Tuning a nanobody against a bacterial iron-only hydrogenase system regulator

The surface this nanobody covered on the iron-only hydrogenase system regulator took in a short helix, an exposed strand and the loop beyond it. The structures and binding effects described here were all computed estimates that only experiments could confirm.

Target sequence: MATTIAVIGIIVEDMSSTPKLNAILHEHRTKIVGRMGLPYRQRGVHVISIVIDAPTEEISALTDRVSELPGVHAKTAYSNVVTDG

Starting nanobody: QVQLQESGGGLVQAGSSLRLACAATGSVSSIYAMGWYRQAPGKQRGMVAIIEIGGKTYYADSVKGRFTISRDNAKNTVYLQMNSLKPEDTATYYCHAEKRTIEGYSQWFDHYWGQGTQVTVSS

Structure prediction before any mutation:
């Protein structure tokens, strides 16, 4: 199965969403290569950057699912790196 | 696992003061920051005040100069002194703690929440 490497950028404005957000990311933990959390206190938001190596459909579904949470915004940058699983 | 217990909420008139307290128990040695968020019906849960392990504090602009956060490290307890309360401060106030994890190439924060305590400010 082919996979690609992508970066998902997440901004959390509504912190009530953090339990569900963390649960969603945990479901995908075996595909997440690295993640960087940053509590940006000056603006009262949390920023999360995710490097993921997964099938494109899984990356897209994850991005959509995270974006459905109240006060959570996500965008994904896909690379040209493709692996043959 | 971190467990948080709030106290000190209530109903007061505008201009009054309240002091909230939150005690942390469980795996408290890894707590990076503690503080308070608040949420009114139909609104987002937003930061009120945070104190980090090194003592640095942060406040939402709407509470600066009126609210003061402090920490008793020996008791793993944070306090929020709320002066000059306004009706706009009416909300459920949630104690919050952050655990910072660094592992390999990754850094992330786990978030722990209290049950919330109601603060109601009547005009």
């Amino acid at each position: 199965m082919a996979t690609t490497i992508a970066v998902i950028g997440i901004i959390v404005e509504d912190m009530s969403s953090t339990p569900k957000l963390n649960a969603i990311l945990h479901e995908h933990r075996t595909k997440i290569v690295g993640r960087m959390g940053l509590p940006y206190r000056q603006r009262g938001v949390h920023v999360i950057s995710i490097v993921i190596d997964a099938p494109t459909e899984e990356i897209s579904a994850l991005t959509d699912r995270v974006s459905e949470l109240p006060g959570v915004h996500a965008k994904t940058a896909y690379s040209n790196v493709v692996t043959d699983g | 696992q971190v467990q948080l217990q709030e106290s000190g909420g209530g109903l007061v008139q505008a201009g009054s003061s309240l002091r909230l307290a939150c005690a942390a128990t469980g795996s408290v040695s890894s707590i990076y920051a503690m503080g308070w968020y608040r949420q009114a019906p139909g609104k987002q849960r937003g930061m009120v005040a945070i104190i980090e392990i090194g003592g640095k504090t942060y406040y939402a602009d709407s509470v600066k100069g009126r609210f003061t956060i402090s920490r008793d490290n020996a008791k793993n307890t944070v306090y929020l002194q709320m002066n000059s309360l306004k009706p706009e401060d009416t909300a459920t106030y949630y104690c919050h703690a952050e655990k910072r994890t660094i592992e390999g190439y990754s850094q992330w924060f786990d978030h722990y929440w209290g049950q919330g305590t109601q603060v109601t400010v009547s005009s």

Numbering runs sequentially along each chain, without an antibody scheme. At the start, the binder's framework lay against the target around Met15, CDR3 ran along the target's strand at Arg35 and Gly37, and several binder side chains gathered around the target's Arg41. Each step changed one binder residue in the parent sequence, meaning the best design up to that point.

Once the S106A change in CDR3 was made, the binder was predicted to hold the target more loosely. Ser106 had rested against the target's Arg35 and hydrogen bonded to its backbone, whereas alanine only grazed it. The binder's Tyr105 gained a backbone hydrogen bond with Arg35, but that apparently did not cover the loss of both bond and packing. Serine stayed.

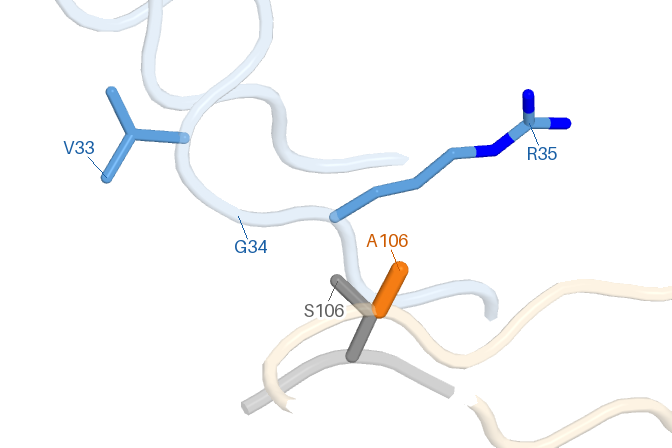
S106A beside the target's Val33, Gly34 and Arg35, with the old side chain in gray, the new one in orange and target residues in blue. These views use one predicted model apiece and draw its polar contacts as dashes; some don't hold up in repeat predictions, and the text doesn't count them.

With I50P in CDR2, the binder was expected to bind more avidly. Both isoleucine and proline lay against the target's Arg41, so the contacts did not explain the gain. Proline's compact, rigid ring may simply have fitted better there. This variant became the parent sequence.

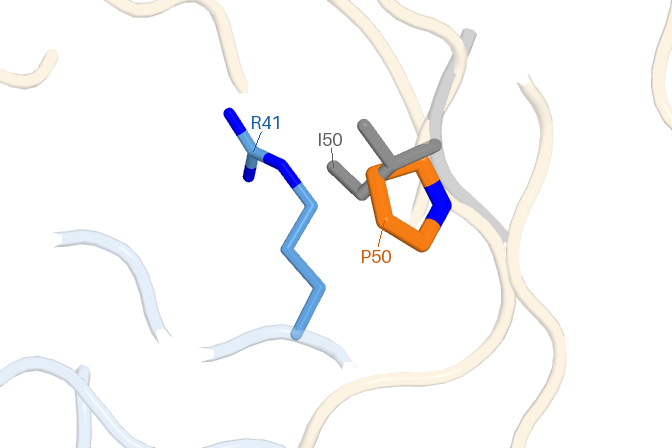
I50P next to the target's Arg41.

When the binder took on S106N, its predicted engagement with the target was roughly preserved. Asparagine kept serine's hydrogen bond to the backbone of the target's Arg35, while its packing shifted from Arg35 to Gly34. That looked like an even trade, and the change was not kept.

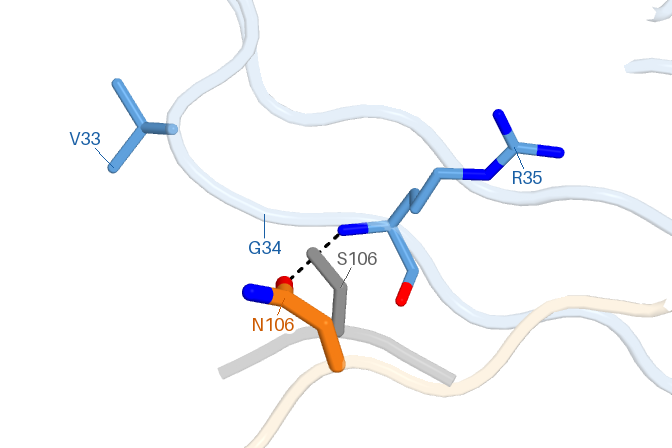
S106N alongside the target's Val33, Gly34 and Arg35.

Introducing P50N lowered the computed affinity. Asparagine still leaned on the target's Arg41 and even added a hydrogen bond to it. A polar amide has to shed water to enter an interface, and that cost, or the loss of proline's rigidity, may have outweighed the new bond. Pro50 remained.

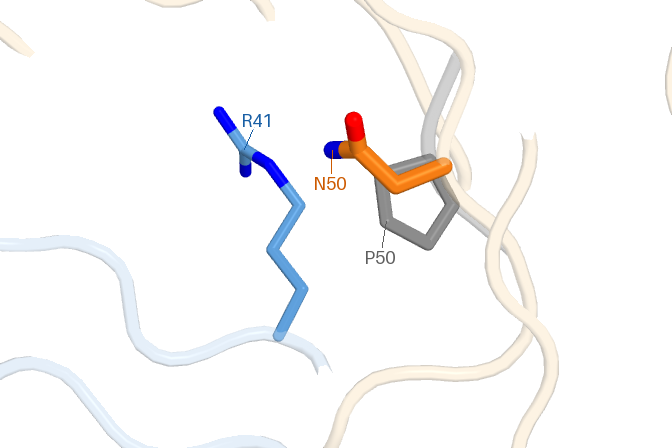
P50N with the target's Arg41.

Carrying S106T, the binder was about level with the parent sequence in predicted binding. Threonine lacked serine's hydrogen bond but sat against both Gly34 and Arg35 of the target. Nearby, the binder's Tyr105 gained its backbone bond with Arg35, and Gln107 lost contact with the target's Met36. Packing could apparently help stand in for the side-chain bond, but with no net gain, serine was retained.

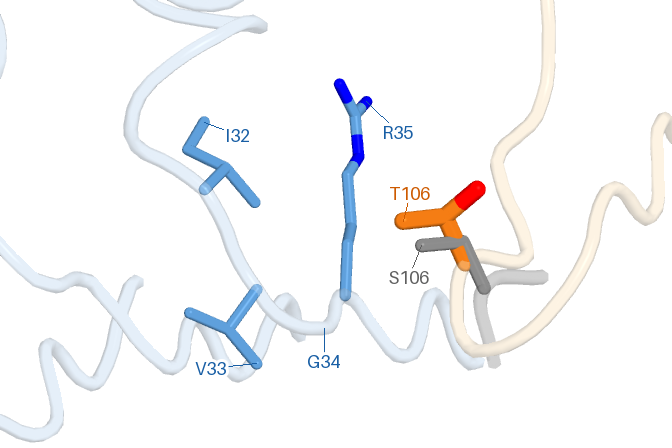
S106T along the target's Ile32 to Arg35.

The interaction made by the F109Y variant, in CDR3, kept about the same modelled strength. Either ring covered the target's Gly37 and Pro39, and the hydrogen bond to its Asn22 came from the binder's backbone in both cases. The added hydroxyl found no target partner, and Phe109 stayed.

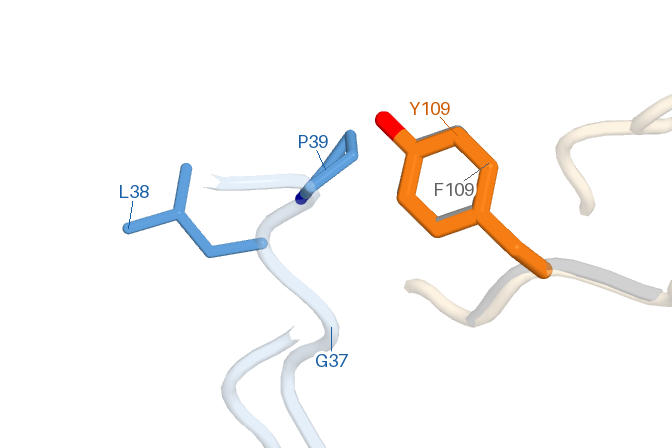
F109Y near the target's Gly37, Leu38 and Pro39.

Once Y32F was placed in CDR1, the binder was predicted to bind much as before. Tyrosine and phenylalanine both just brushed the target's Arg41, so the hydroxyl probably had little to contribute. The parent sequence was left alone.

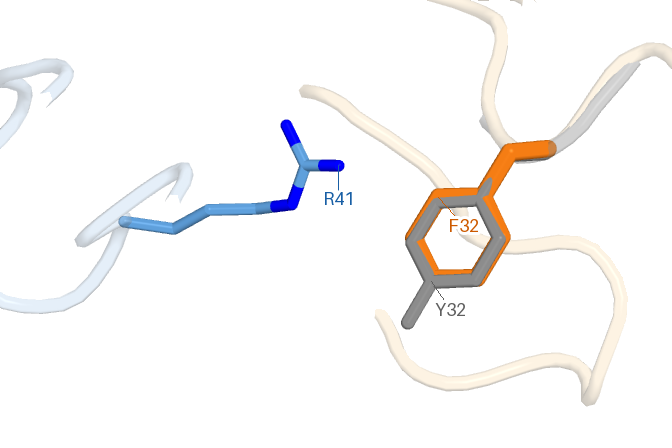
Y32F and the target's Arg41.

With Y58F in CDR2, binding was expected to be about as avid as in the parent sequence. This ring lay properly against the target's Arg41, before and after the change. Aromatic faces pair well with arginine, so the contact presumably came from the ring and not the hydroxyl. Tyr58 was retained.

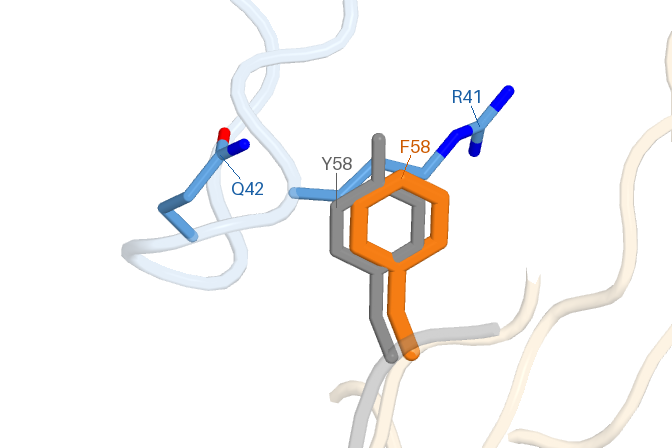
Y58F beside the target's Arg41 and Gln42.

When the binder took on H111T in CDR3, its modelled engagement was impaired. His111 had nestled against the target's Met15, Thr18 and His46. Threonine offered only a hydrogen bond to Thr18, and the backbone bond from the binder's Phe109 to the target's Asn22 also disappeared. The smaller side chain probably left the space underfilled, and the change was dropped.

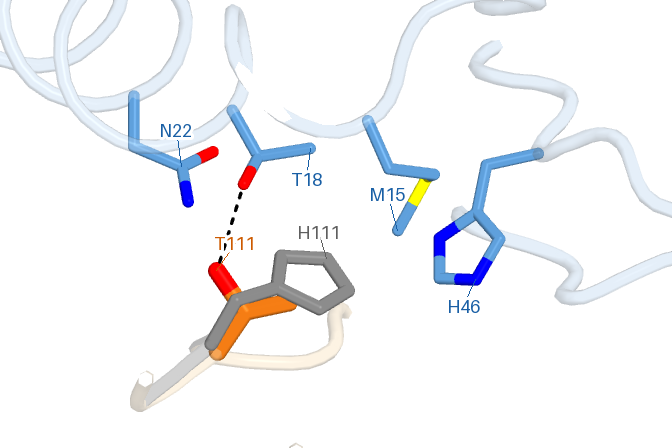
H111T among the target's Met15, Thr18, Asn22 and His46.

Introducing S106W reduced the predicted affinity. Tryptophan spread across the target's Gly34, Arg35 and Met36, but gave up serine's hydrogen bond, and Phe109 again lost its bond to the target's Asn22. The bulky indole may have nudged CDR3 out of position, so that wider contact came at a price elsewhere. It was not carried forward.

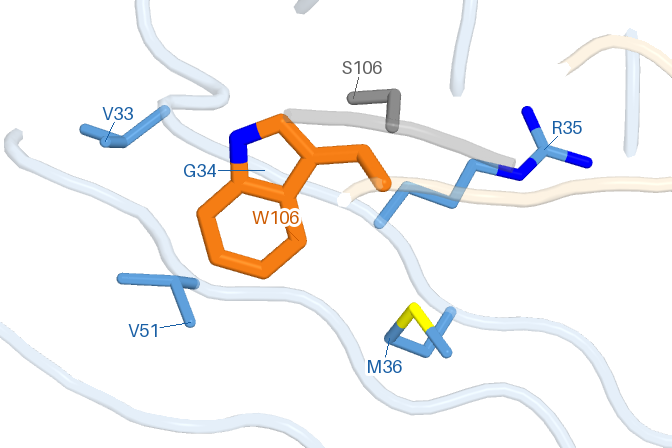
S106W with the target's Val33 to Met36 and Val51.

Carrying S106Q, the binder improved on the parent sequence in computed binding. In place of serine's bond to Arg35, glutamine hydrogen bonded to the backbone of the target's Ile32 while lying along Gly34 and Arg35. As with threonine, Tyr105 gained its backbone bond and Gln107 left the target's Met36, so those shifts alone were unlikely to be the reason. More plausibly, glutamine was long enough to pack along the strand and still reach a polar partner. The parent sequence now carried Pro50 and Gln106.

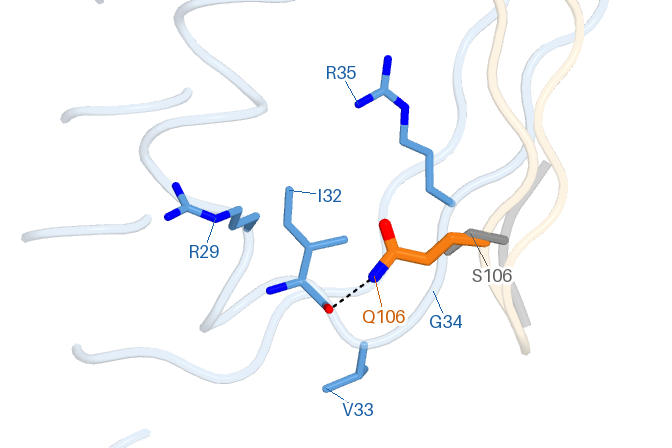
S106Q near the target's Arg29 and Ile32 to Arg35.

The interaction made by the W108N variant, in CDR3, lost predicted strength. Trp108 had rested on the target's Arg35. Asparagine kept a contact there and added a hydrogen bond, and the binder's His111 picked up contact with the target's Met15. Even so, a small amide was probably a poor substitute for a broad aromatic surface against arginine. Tryptophan stayed.

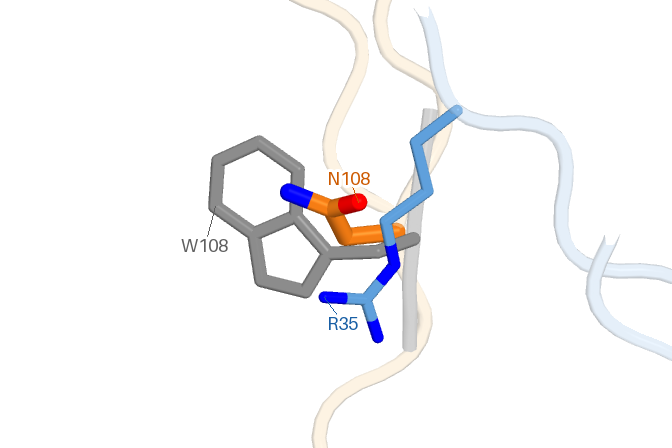
W108N at the target's Arg35.

Once E98P was built into CDR3, the binder was predicted to bind far more loosely. Glu98 had formed a salt bridge with the target's Arg41, while proline made no lasting contact. Further along the loop, Gln107 lost its backbone pairing with the target's Gly37, although Gln106 came against the target's Ile32 and Trp108 against its Leu25 and His26. This suggested a shifted loop as well as a missing charge, and the step could not separate the two. Glu98 was kept.

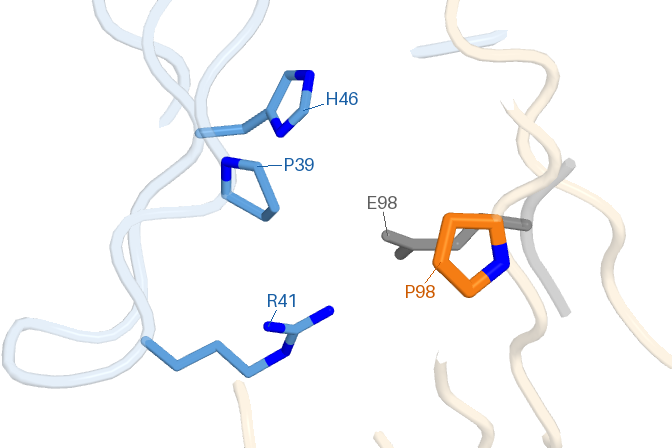
E98P with the target's Pro39, Arg41 and His46.

With Q106R, the binder was expected to bind less avidly. Arginine preserved the hydrogen bond to the backbone of the target's Ile32 and the contact with Arg35, but no longer lay against Gly34. It also brought a positive charge near the target's Arg29 and Arg35, which may have been unfavorable. Gln106 remained.

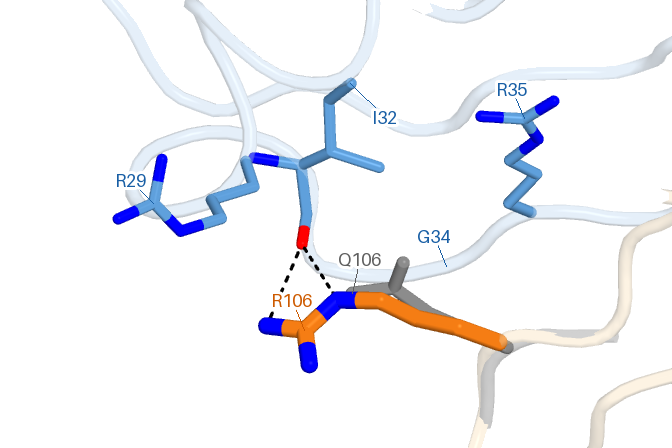
Q106R near the target's Arg29, Ile32, Gly34 and Arg35.

When the binder took on A33K in CDR1, its predicted engagement was severely impaired. Ala33 had been only in light contact with the target's Arg41. The lysine variant could not be placed reliably on the target, so its contacts were unknown. Crowding or charge repulsion beside Arg41 was a reasonable guess, and alanine was retained.

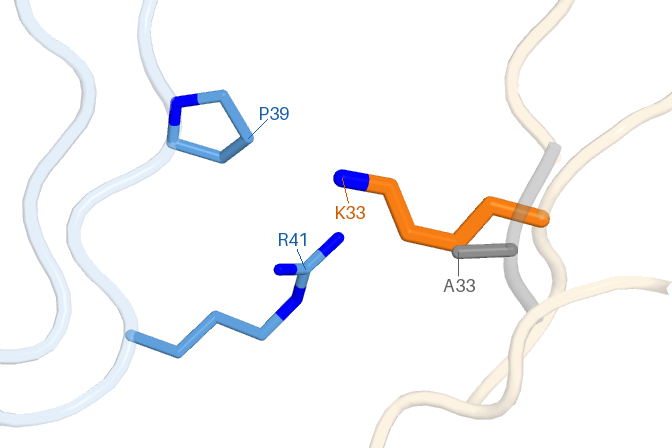
A33K by the target's Pro39 and Arg41.

Introducing D110Q into CDR3 lowered the modelled affinity. Aspartate and glutamine each only skimmed the target's Asn22, leaving the drop unexplained by direct contacts. The negative charge might have suited this arginine-rich surface or helped to shape the loop. Asp110 stayed.

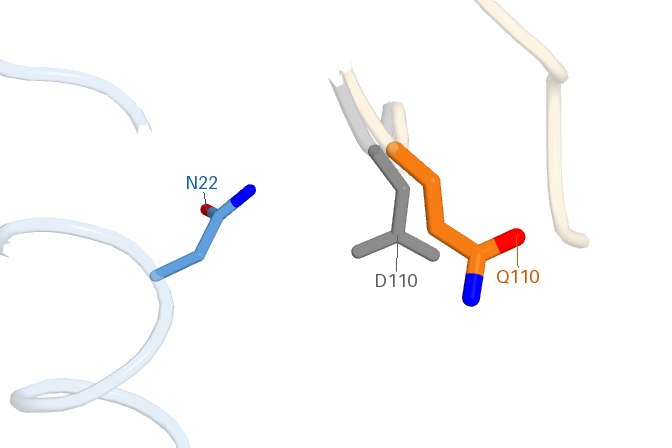
D110Q next to the target's Asn22.

Carrying Y105F in CDR3, the binder was essentially unchanged in predicted binding. This position hydrogen bonded with the target's Arg35 from backbone to backbone, which phenylalanine could do just as well as tyrosine. The change was not adopted.

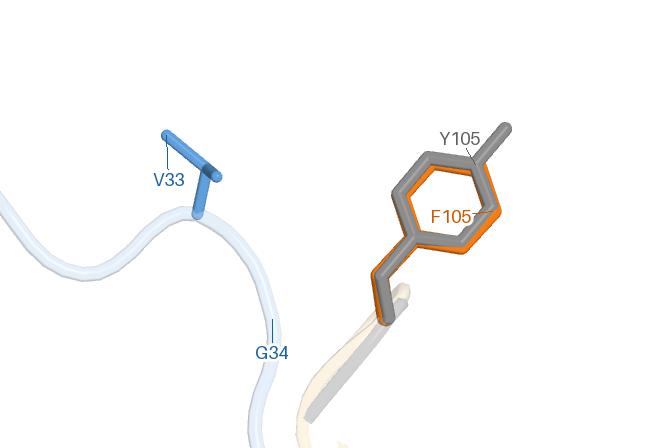
Y105F beside the target's Val33 and Gly34.

The best design overall therefore differed from the start by I50P and S106Q. It was predicted to bind far better than the starting nanobody, and its interface was modelled with confidence.

Final nanobody: QVQLQESGGGLVQAGSSLRLACAATGSVSSIYAMGWYRQAPGKQRGMVAPIEIGGKTYYADSVKGRFTISRDNAKNTVYLQMNSLKPEDTATYYCHAEKRTIEGYQQWFDHYWGQGTQVTVSS

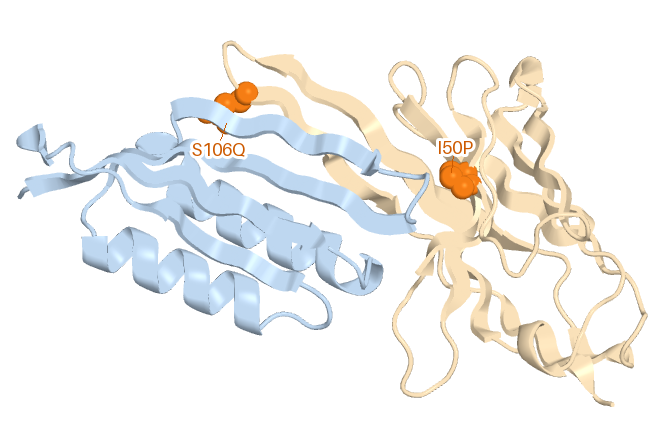
The whole final complex, with the target in pale blue, the binder in pale orange and the side chains changed by I50P and S106Q as orange spheres.

Taken together, the predictions favored surrounding the target's Arg41 with acidic and nonpolar groups. The binder's Glu52 and Glu98 supplied salt bridges, while Met47, Pro50 and Tyr58 supplied packing. Proline did better than isoleucine or asparagine at position 50, and either tyrosine or phenylalanine served at 58.

Along the target's strand, the favored arrangement was backbone pairing through the binder's Tyr105 and Gln107, a long, neutral, polar side chain at 106 to reach the target's Ile32, and aromatic rings at 108 and 109 over the target's Arg35, Gly37 and Pro39. Near the helix, histidine was preferred to threonine at binder position 111, and aspartate to glutamine at 110. The framework residues Tyr37, Gln44, Arg45 and Trp113 held the target's Glu13 to Pro19 region, though no step tested them.

The predictions argued most strongly against proline in place of Glu98 and lysine in place of Ala33. They also disfavored alanine, tryptophan or arginine at 106, and trading a well-seated ring for a small polar side chain at 50, 108 or 111, where a new hydrogen bond never made up for what was lost.